# Fitting a minibinder to a TNase-like domain

The surface this binder covers is a mostly helical patch on a TNase-like domain-containing protein. One target helix supplies much of it, mixing nonpolar and polar side chains, while the flanking loops and a neighboring helix add charged groups around the edges.

Target sequence: MSKKSLVTVMLLSCWAFAYAQGVITGLVVGVSDGDTVKVLTPEKTEIRVRLAEIDAPESKQAFGSRSKQSLSDICFGKPATLLVQDIDRYGRTVASVECDGVSAQKHQLNNGMAWVYDRYVKDRTLYVLQHSAQQGLRGLWADNDPVPPWEYRHSQKVTK

Starting minibinder, 75 residues long: MSKLERAIDFFLEVFPEQDVSDKEIYAIVTVVAKLQNDAEKGKKYASDLRYYAEKARKGEMTIMEAIEELQKLLQ

Folding the sequences together gives this model.
Amino acid sequence: MSKKSLVTVMLLSCWAFAYAQGVITGLVVGVSDGDTVKVLTPEKTEIRVRLAEIDAPESKQAFGSRSKQSLSDICFGKPATLLVQDIDRYGRTVASVECDGVSAQKHQLNNGMAWVYDRYVKDRTLYVLQHSAQQGLRGLWADNDPVPPWEYRHSQKVTK
Amino acid sequence: MSKLERAIDFFLEVFPEQDVSDKEIYAIVTVVAKLQNDAEKGKKYASDLRYYAEKARKGEMTIMEAIEELQKLLQ
């Protein structure tokens, strides 16, 4: 999550108000995989939230279940703060997510449960956490030949 | 969060998000990885990591100068 980025956007946007529009709070009521949660807002709306800037192993991919469990351990049933970056083509809210004060993206990278998503990364310091997990052989980095989720998804389309 | 985890988080927040060079990333990785992957060093030097992050945030050192001091400590 980038508090600096959110503040900058808010200051540029308004004479009256803007800060609430980029921030959503709620309760995590579901975890679909290692980078996707469901959040129930105070208005009783369920939103599907994609963690910004990382890409976790797919559910049927190696480490998919562990990545999902890792996210669930810190987020499920917890209050969450979302700093919204975008809405994707599937209607998911793309956001930096803190669960009970813990950054979900940093947690997943630090434990080797996700990859930095090069195409969408804004906070390049996330690479520091990925590289440290790689050097420490944590999580998926303990595998000799880990396959990135985007390559896994491609292999599911073209050959089998 | 552990003391080391908070210190790492604080140091990384000193970098501008979108203006971090590959050189800076590679340099700080040498510090962060050593501290995370060696529990004795992580415990010993977490406060030094926080100290140099504070100096860099205040403009009393550059980010690279702070990293260099930390690298010297970890030799």
């Amino acid at each position: 999550m980038s508090k600096k980025s959110l503040v900058t956007v808010m200051l540029l946007s308004c004479w009256a108000f803007a800060y609430a529009q980029g921030v959503i709070t709620g309760l995590v009521v579901g975890v679909s995989d290692g980078d996707t949660v469901k959040v129930l807002t105070p208005e009783k709306t369920e939103i599907r939230v994609r963690l910004a800037e990382i890409d976790a192993p797919e559910s049927k991919q190696a480490f998919g279940s562990r990545s999902k469990q890792s996210l669930s351990d810190i987020c499920f049933g917890k209050p969450a703060t979302l700093l919204v970056q975008d809405i994707d083509r599937y209607g998911r809210t793309v956001a930096s997510v803190e669960c009970d004060g813990v950054s979900a993206q940093k947690h997943q990278l630090n434990n080797g449960m996700a990859w930095v998503y090069d195409r969408y990364v804004k906070d390049r310091t996330l690479y520091v956490l990925q590289h440290s997990a790689q050097q420490g052989l944590r999580g998926l980095w303990a595998d000799n030949d880990p396959v990135p989720p985007w390559e896994y998804r491609h292999s599911q389309k073209v050959t089998k | 969060m552990s003391k080391l985890e908070r210190a790492i988080d604080f140091f990384l927040e000193v970098f501008p998000e979108q203006d971090v060079s590959d050189k800076e990333i590679y340099a700080i990785v040498t510090v962060v990885a050593k501290l995370q992957n060696d529990a004795e060093k992580g415990k010993k030097y977490a406060s030094d990591l926080r100290y140099y992050a504070e100096k860099a945030r205040k403009g009393e050192m550059t980010i690279m100068e702070a990293i260099e001091e930390l690298q010297k400590l970890l030799q």

All structures and binding effects here are computational predictions, with no experimental measurements behind them. Each trial compares a variant with the parent, the best design up to that point. Residues numbered above 100 belong to the target, and the others discussed belong to the binder.

## Trial 1: F15L/V29L

Problem: Does F15L/V29L give better affinity than the parent has?

Solution: No, predicted affinity is far poorer. In the parent, loop residue Phe15 rests against target Thr125, and Val29 in helix 2 meets Val128 and His131. The variant cannot be placed reliably on the target. A larger residue at 29 may crowd the interface, but this pair does not separate the two effects.

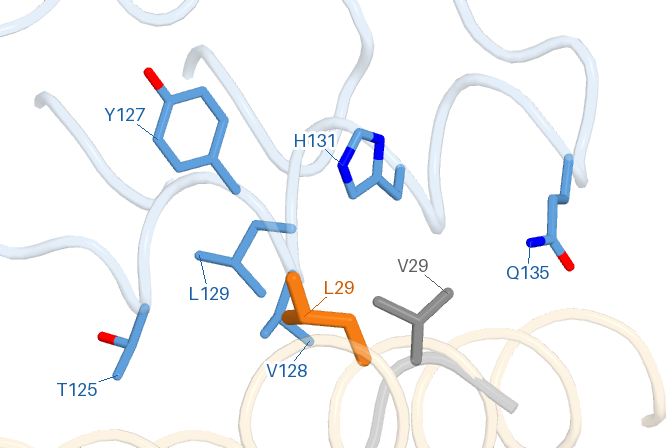
V29L overlaid on the parent's pose, with the old side chain gray, the new one orange, and target residues including Val128 and His131 blue. The close-ups each come from a single predicted structure, whose polar contacts are dashed; the text follows the consensus of the predictions, so the two can differ.

## Trial 2: V29G

Problem: Is V29G worth synthesizing for tighter binding?

Solution: Yes, predicted binding is far better, and this becomes the parent. Glycine only grazes target Val128, His131 and Ser132, so removing valine's bulk may let the helices settle together. In the binder's loop, Gln18 takes over Glu17's backbone hydrogen bond with Arg124, and Glu17 no longer sits near the similarly charged Asp123.

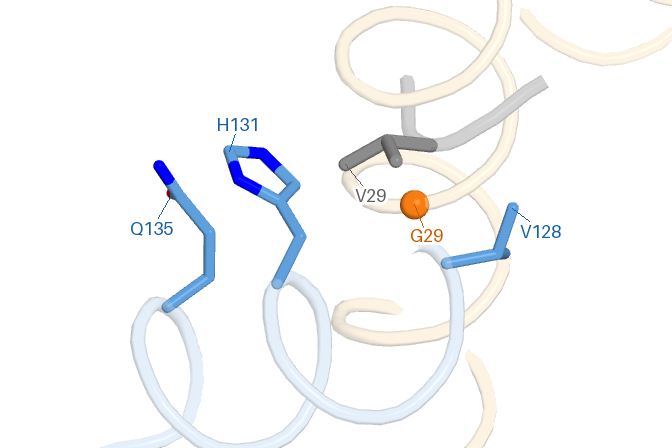
V29G beside target Val128, His131 and Gln135.

## Trial 3: I25F/V32L

Problem: Does I25F/V32L improve or worsen binding?

Solution: It worsens predicted binding greatly. On the parent's helix 2, Ile25 lies against target Tyr127 and Val128, and Val32 against Ser132. Both replacements are larger and may not fit, though the variant yields no dependable bound arrangement to inspect.

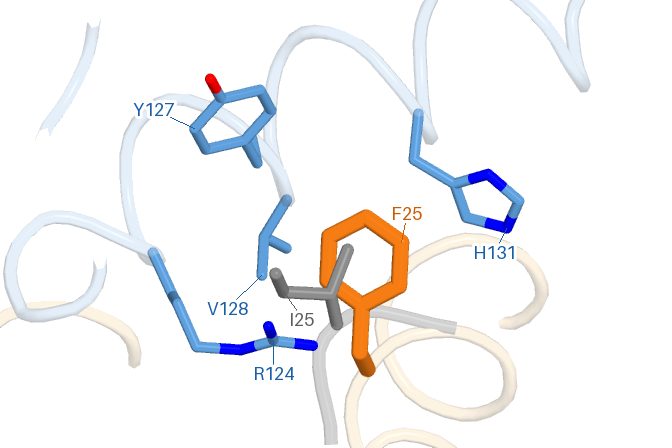
I25F with target Arg124, Tyr127, Val128 and His131.

## Trial 4: I28L

Problem: Does I28L raise affinity above the parent's?

Solution: Yes, computed affinity is better, and I28L is carried forward. Both isomers contact target Val128 from helix 2. Leucine branches farther from the backbone and generally favors helices, which could help, but the contacts alone do not explain the gain.

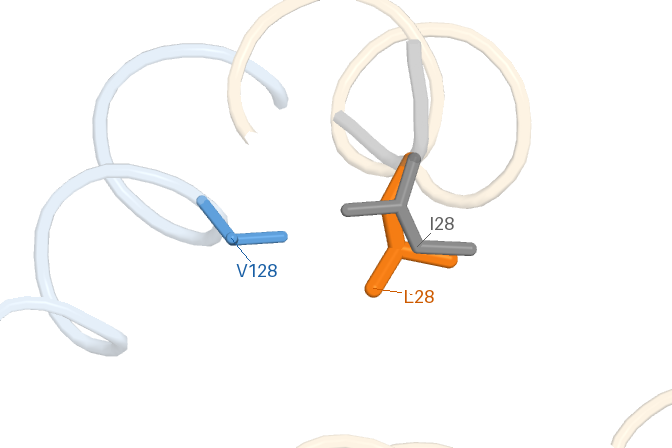
I28L next to target Val128.

## Trial 5: I25F/V32M

Problem: Is I25F/V32M worth making if the goal is tighter binding?

Solution: No, it is expected to bind far worse. The parent's Ile25 nestles against target Tyr127, Val128 and His131, with Val32 on Ser132, while the variant has no trustworthy placement. Phe25, shared with trial 3, is a suspect, but position 32 changes both times too.

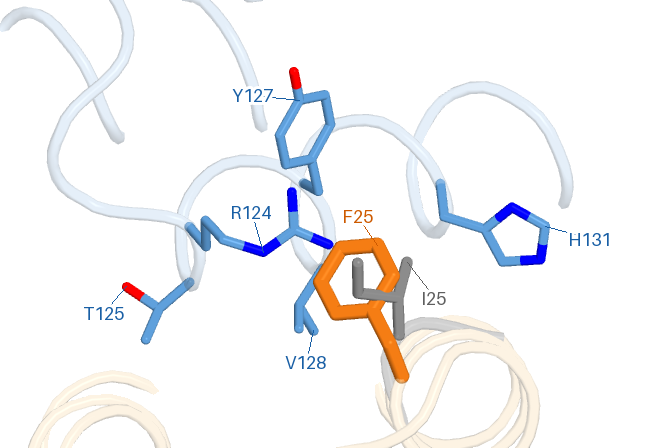
I25F overlaid on the parent's pose, near target Tyr127, Val128 and His131.

## Trial 6: F15L/P16K

Problem: Does F15L/P16K help or hurt binding?

Solution: Neither; it looks neutral in the prediction, so the parent stays. Leu15 preserves the loop's contact with target Thr125. Unlike proline, Lys16 engages the target, touching Thr125 and forming a salt bridge with Asp123. However, Gln18 loses its packing against Asp123 and its backbone bond to Arg124, so gains and losses may cancel.

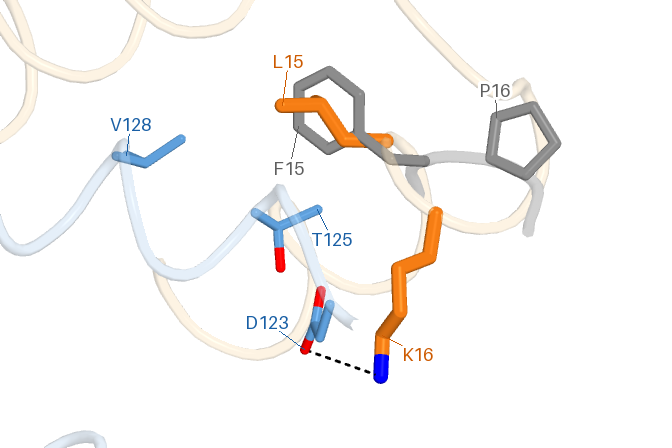
F15L/P16K with target Asp123, Thr125 and Val128.

## Trial 7: L12I/Q18K

Problem: Does L12I/Q18K give this binder better affinity?

Solution: No, modelled affinity is poorer. Leu12 in helix 1 spans target Thr125, Val128 and Leu129, whereas isoleucine misses Val128. Lys18 retains the loop's backbone bond with Arg124 but lacks glutamine's hydrogen bond to Asp123. Either loss could be responsible.

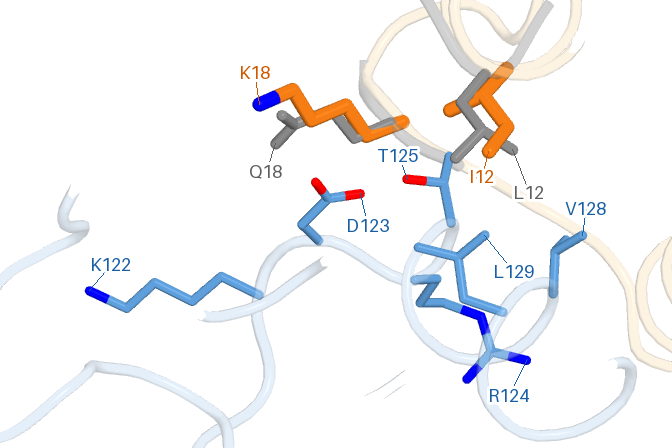
L12I/Q18K with target residues including Asp123, Arg124, Val128 and Leu129.

## Trial 8: L12T/Q36E

Problem: Is L12T/Q36E a good candidate to synthesize for tighter binding?

Solution: No, it is predicted to bind far worse. Thr12 exchanges leucine's nonpolar packing for a backbone hydrogen bond with target Thr125. Gln36 in helix 2 hydrogen-bonds to Asn110, Ser132 and Arg138, but glutamate keeps only Asn110. The binder also shifts, losing the salt bridge from Asp9 to target Lys106. Neither substitution can be blamed alone.

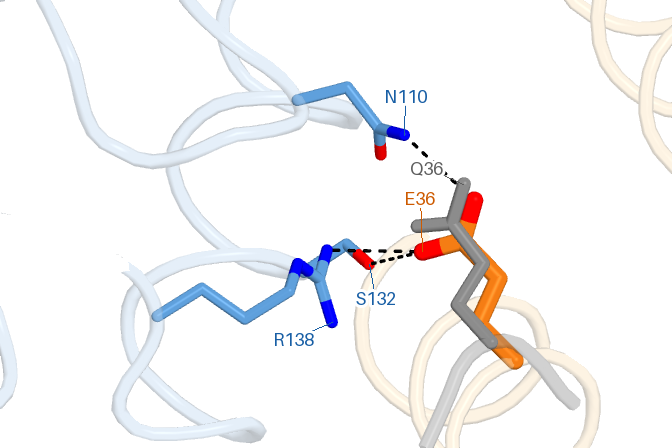
Q36E facing target Asn110, Ser132 and Arg138.

## Trial 9: V20S

Problem: Does V20S strengthen or weaken binding?

Solution: It weakens computed binding sharply. Serine preserves this loop position's backbone hydrogen bond to target Arg124 but loses valine's packing against Arg124 and Thr125. Gln18 also loses its backbone bond, and Glu17 returns to the vicinity of Asp123. Valine's nonpolar side chain probably helps hold the loop in place.

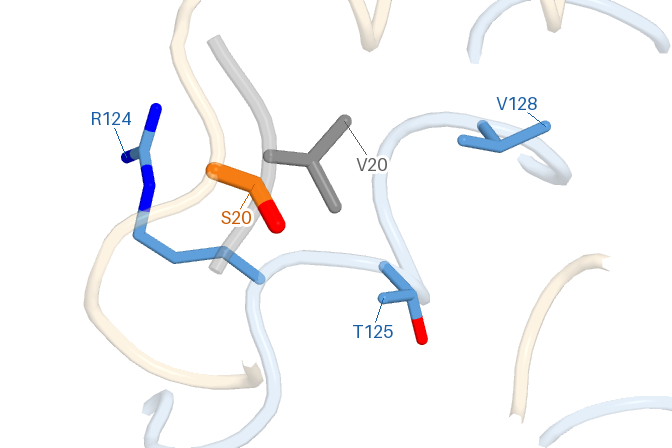
V20S near target Arg124, Thr125 and Val128.

## Trial 10: Y26Q

Problem: Does Y26Q improve on the parent's affinity?

Solution: No, predicted affinity is about equal, and the parent is kept. Tyrosine and glutamine both lean on target His131 from helix 2, suggesting that this contact needs no aromatic ring.

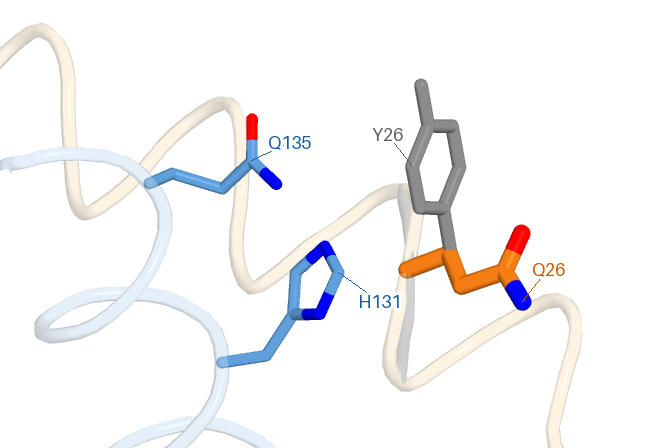
Y26Q beside target His131 and Gln135.

## Trial 11: Y26R/A33Y

Problem: Is Y26R/A33Y worth synthesizing for a tighter hold?

Solution: Yes, it is predicted to bind better, and both substitutions enter the parent. Arg26 maintains contact with target His131. Farther along helix 2, Tyr33 keeps alanine's contacts with Ser132 and Gln135 and also reaches Gly136. Binder Thr30 gains a hydrogen bond to Gln135, while Asn37 lets go of Gly136. Broader coverage by the ring may help, but neither substitution is tested alone.

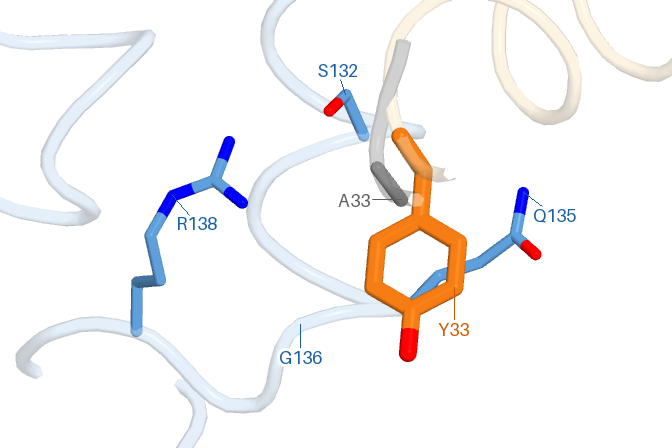
A33Y with target Ser132, Gln135, Gly136 and Arg138.

## Trial 12: Q36T

Problem: Can you tell whether Q36T improves or worsens binding to the target?

Solution: It worsens predicted binding by a wide margin. Gln36 links target Asn110, Ser132 and Arg138, and with threonine no convincing complex emerges. Threonine is probably too short for this network. Glutamine has the reach and, unlike the glutamate of trial 8, a side chain that both donates and accepts hydrogen bonds.

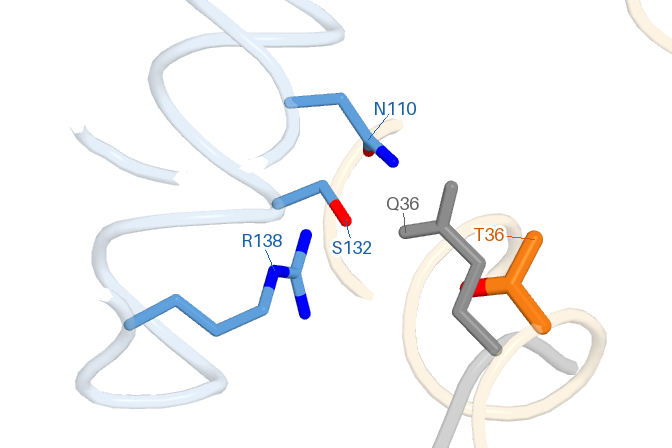
Q36T opposite target Asn110, Ser132 and Arg138.

## Trial 13: G29S

Problem: Does G29S give higher affinity than the parent has?

Solution: No, computed affinity is about the same, so glycine stays. Serine sits against target Val128 and His131 and hydrogen-bonds to Gln135, all of which glycine only brushes. Meanwhile, binder Arg26 loses His131 and Val32 loses Ser132. A small side chain seems to fit without a net benefit.

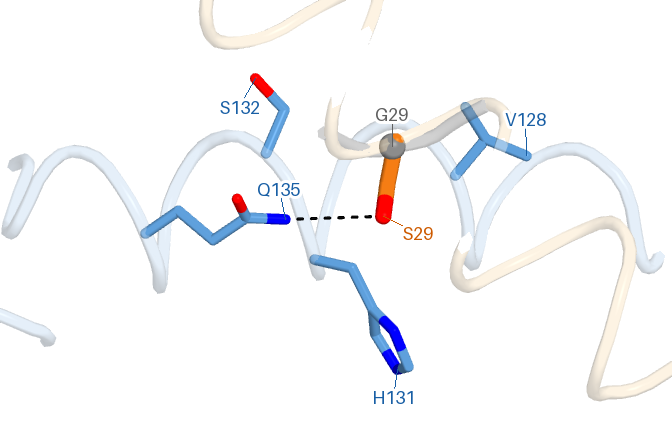
G29S among target Val128, His131, Ser132 and Gln135.

## Trial 14: R26K

Problem: Is R26K worth making for stronger binding?

Solution: Probably not; predicted binding looks unchanged, and arginine stays. Lysine offers the same positive charge and also touches target His131. The hydrogen bond from Gln18 to target Asp123 disappears at no apparent cost.

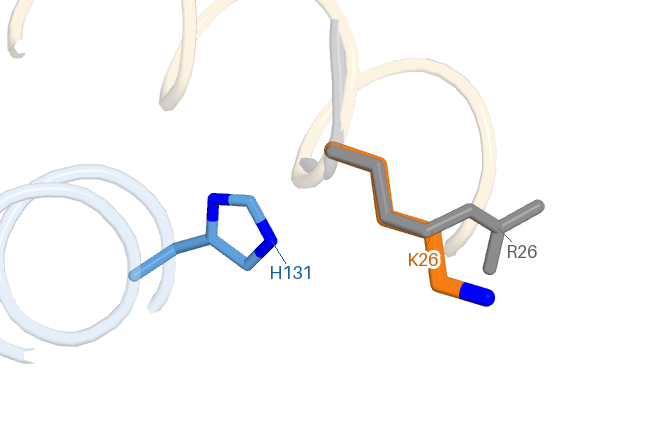
R26K next to target His131.

## Trial 15: M1T

Problem: Does M1T improve or worsen binding?

Solution: Neither; the modelled effect is neutral, so the parent stands. At the binder's N-terminus, methionine merely skims target Gly101, and threonine makes no lasting contact. Gln18 again loses its hydrogen bond to Asp123, suggesting that this bond matters little.

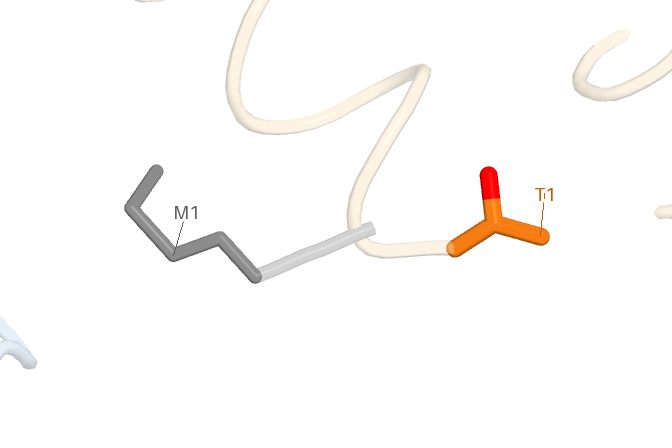
M1T with the parent overlaid on the variant's pose and no target residue close enough to draw.

## Trial 16: D9W/V20E

Problem: Does D9W/V20E give better affinity for the target?

Solution: No, predicted affinity is far poorer. Tryptophan removes helix 1's salt bridge to target Lys106, and glutamate gives up Val20's contacts with Arg124 and Thr125. Neither new residue engages the target steadily, the binder shifts, and Gln18 loses its hold on Asp123 and Arg124. Both substitutions may contribute.

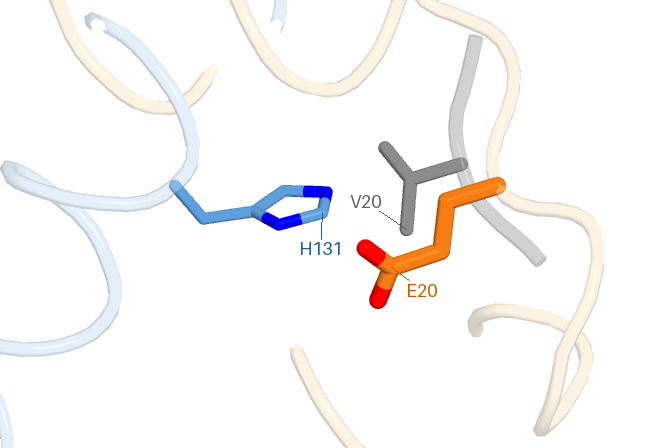
V20E and target His131, with the parent overlaid on the variant's pose.

## The best design: Y26R/I28L/V29G/A33Y

The variant from trial 11 ranks highest. It has a confidently modelled interface and is predicted to bind far better than the start.

Final sequence: MSKLERAIDFFLEVFPEQDVSDKEIRALGTVVYKLQNDAEKGKKYASDLRYYAEKARKGEMTIMEAIEELQKLLQ

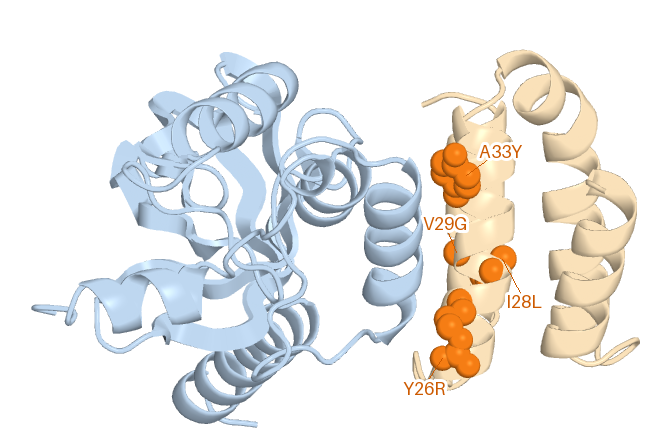
The final complex, with the target pale blue, the binder pale orange, and side chains that differ from the start as orange spheres.

## What this target wants from a binder

The predictions favor a closely fitted nonpolar center, with binder Leu12, Ile25 and Leu28 gathered around target Val128. Position 29 should be small, either glycine or serine.

Around that center, they favor Asp9 paired with target Lys106, and the long amide of Gln36 joining Asn110, Ser132 and Arg138. Target Arg124 is held by backbone hydrogen bonds with Gln18 and Val20, by valine's packing, and by a salt bridge with Asp22, which no trial varies. Tyr33 is favored in combination with Arg26, although position 26 tolerates several side chains.

The predictions argue against enlarging positions 25 and 32 together, putting a polar side chain at 20, or shortening Gln36. They also suggest caution with any new contact that displaces an existing one.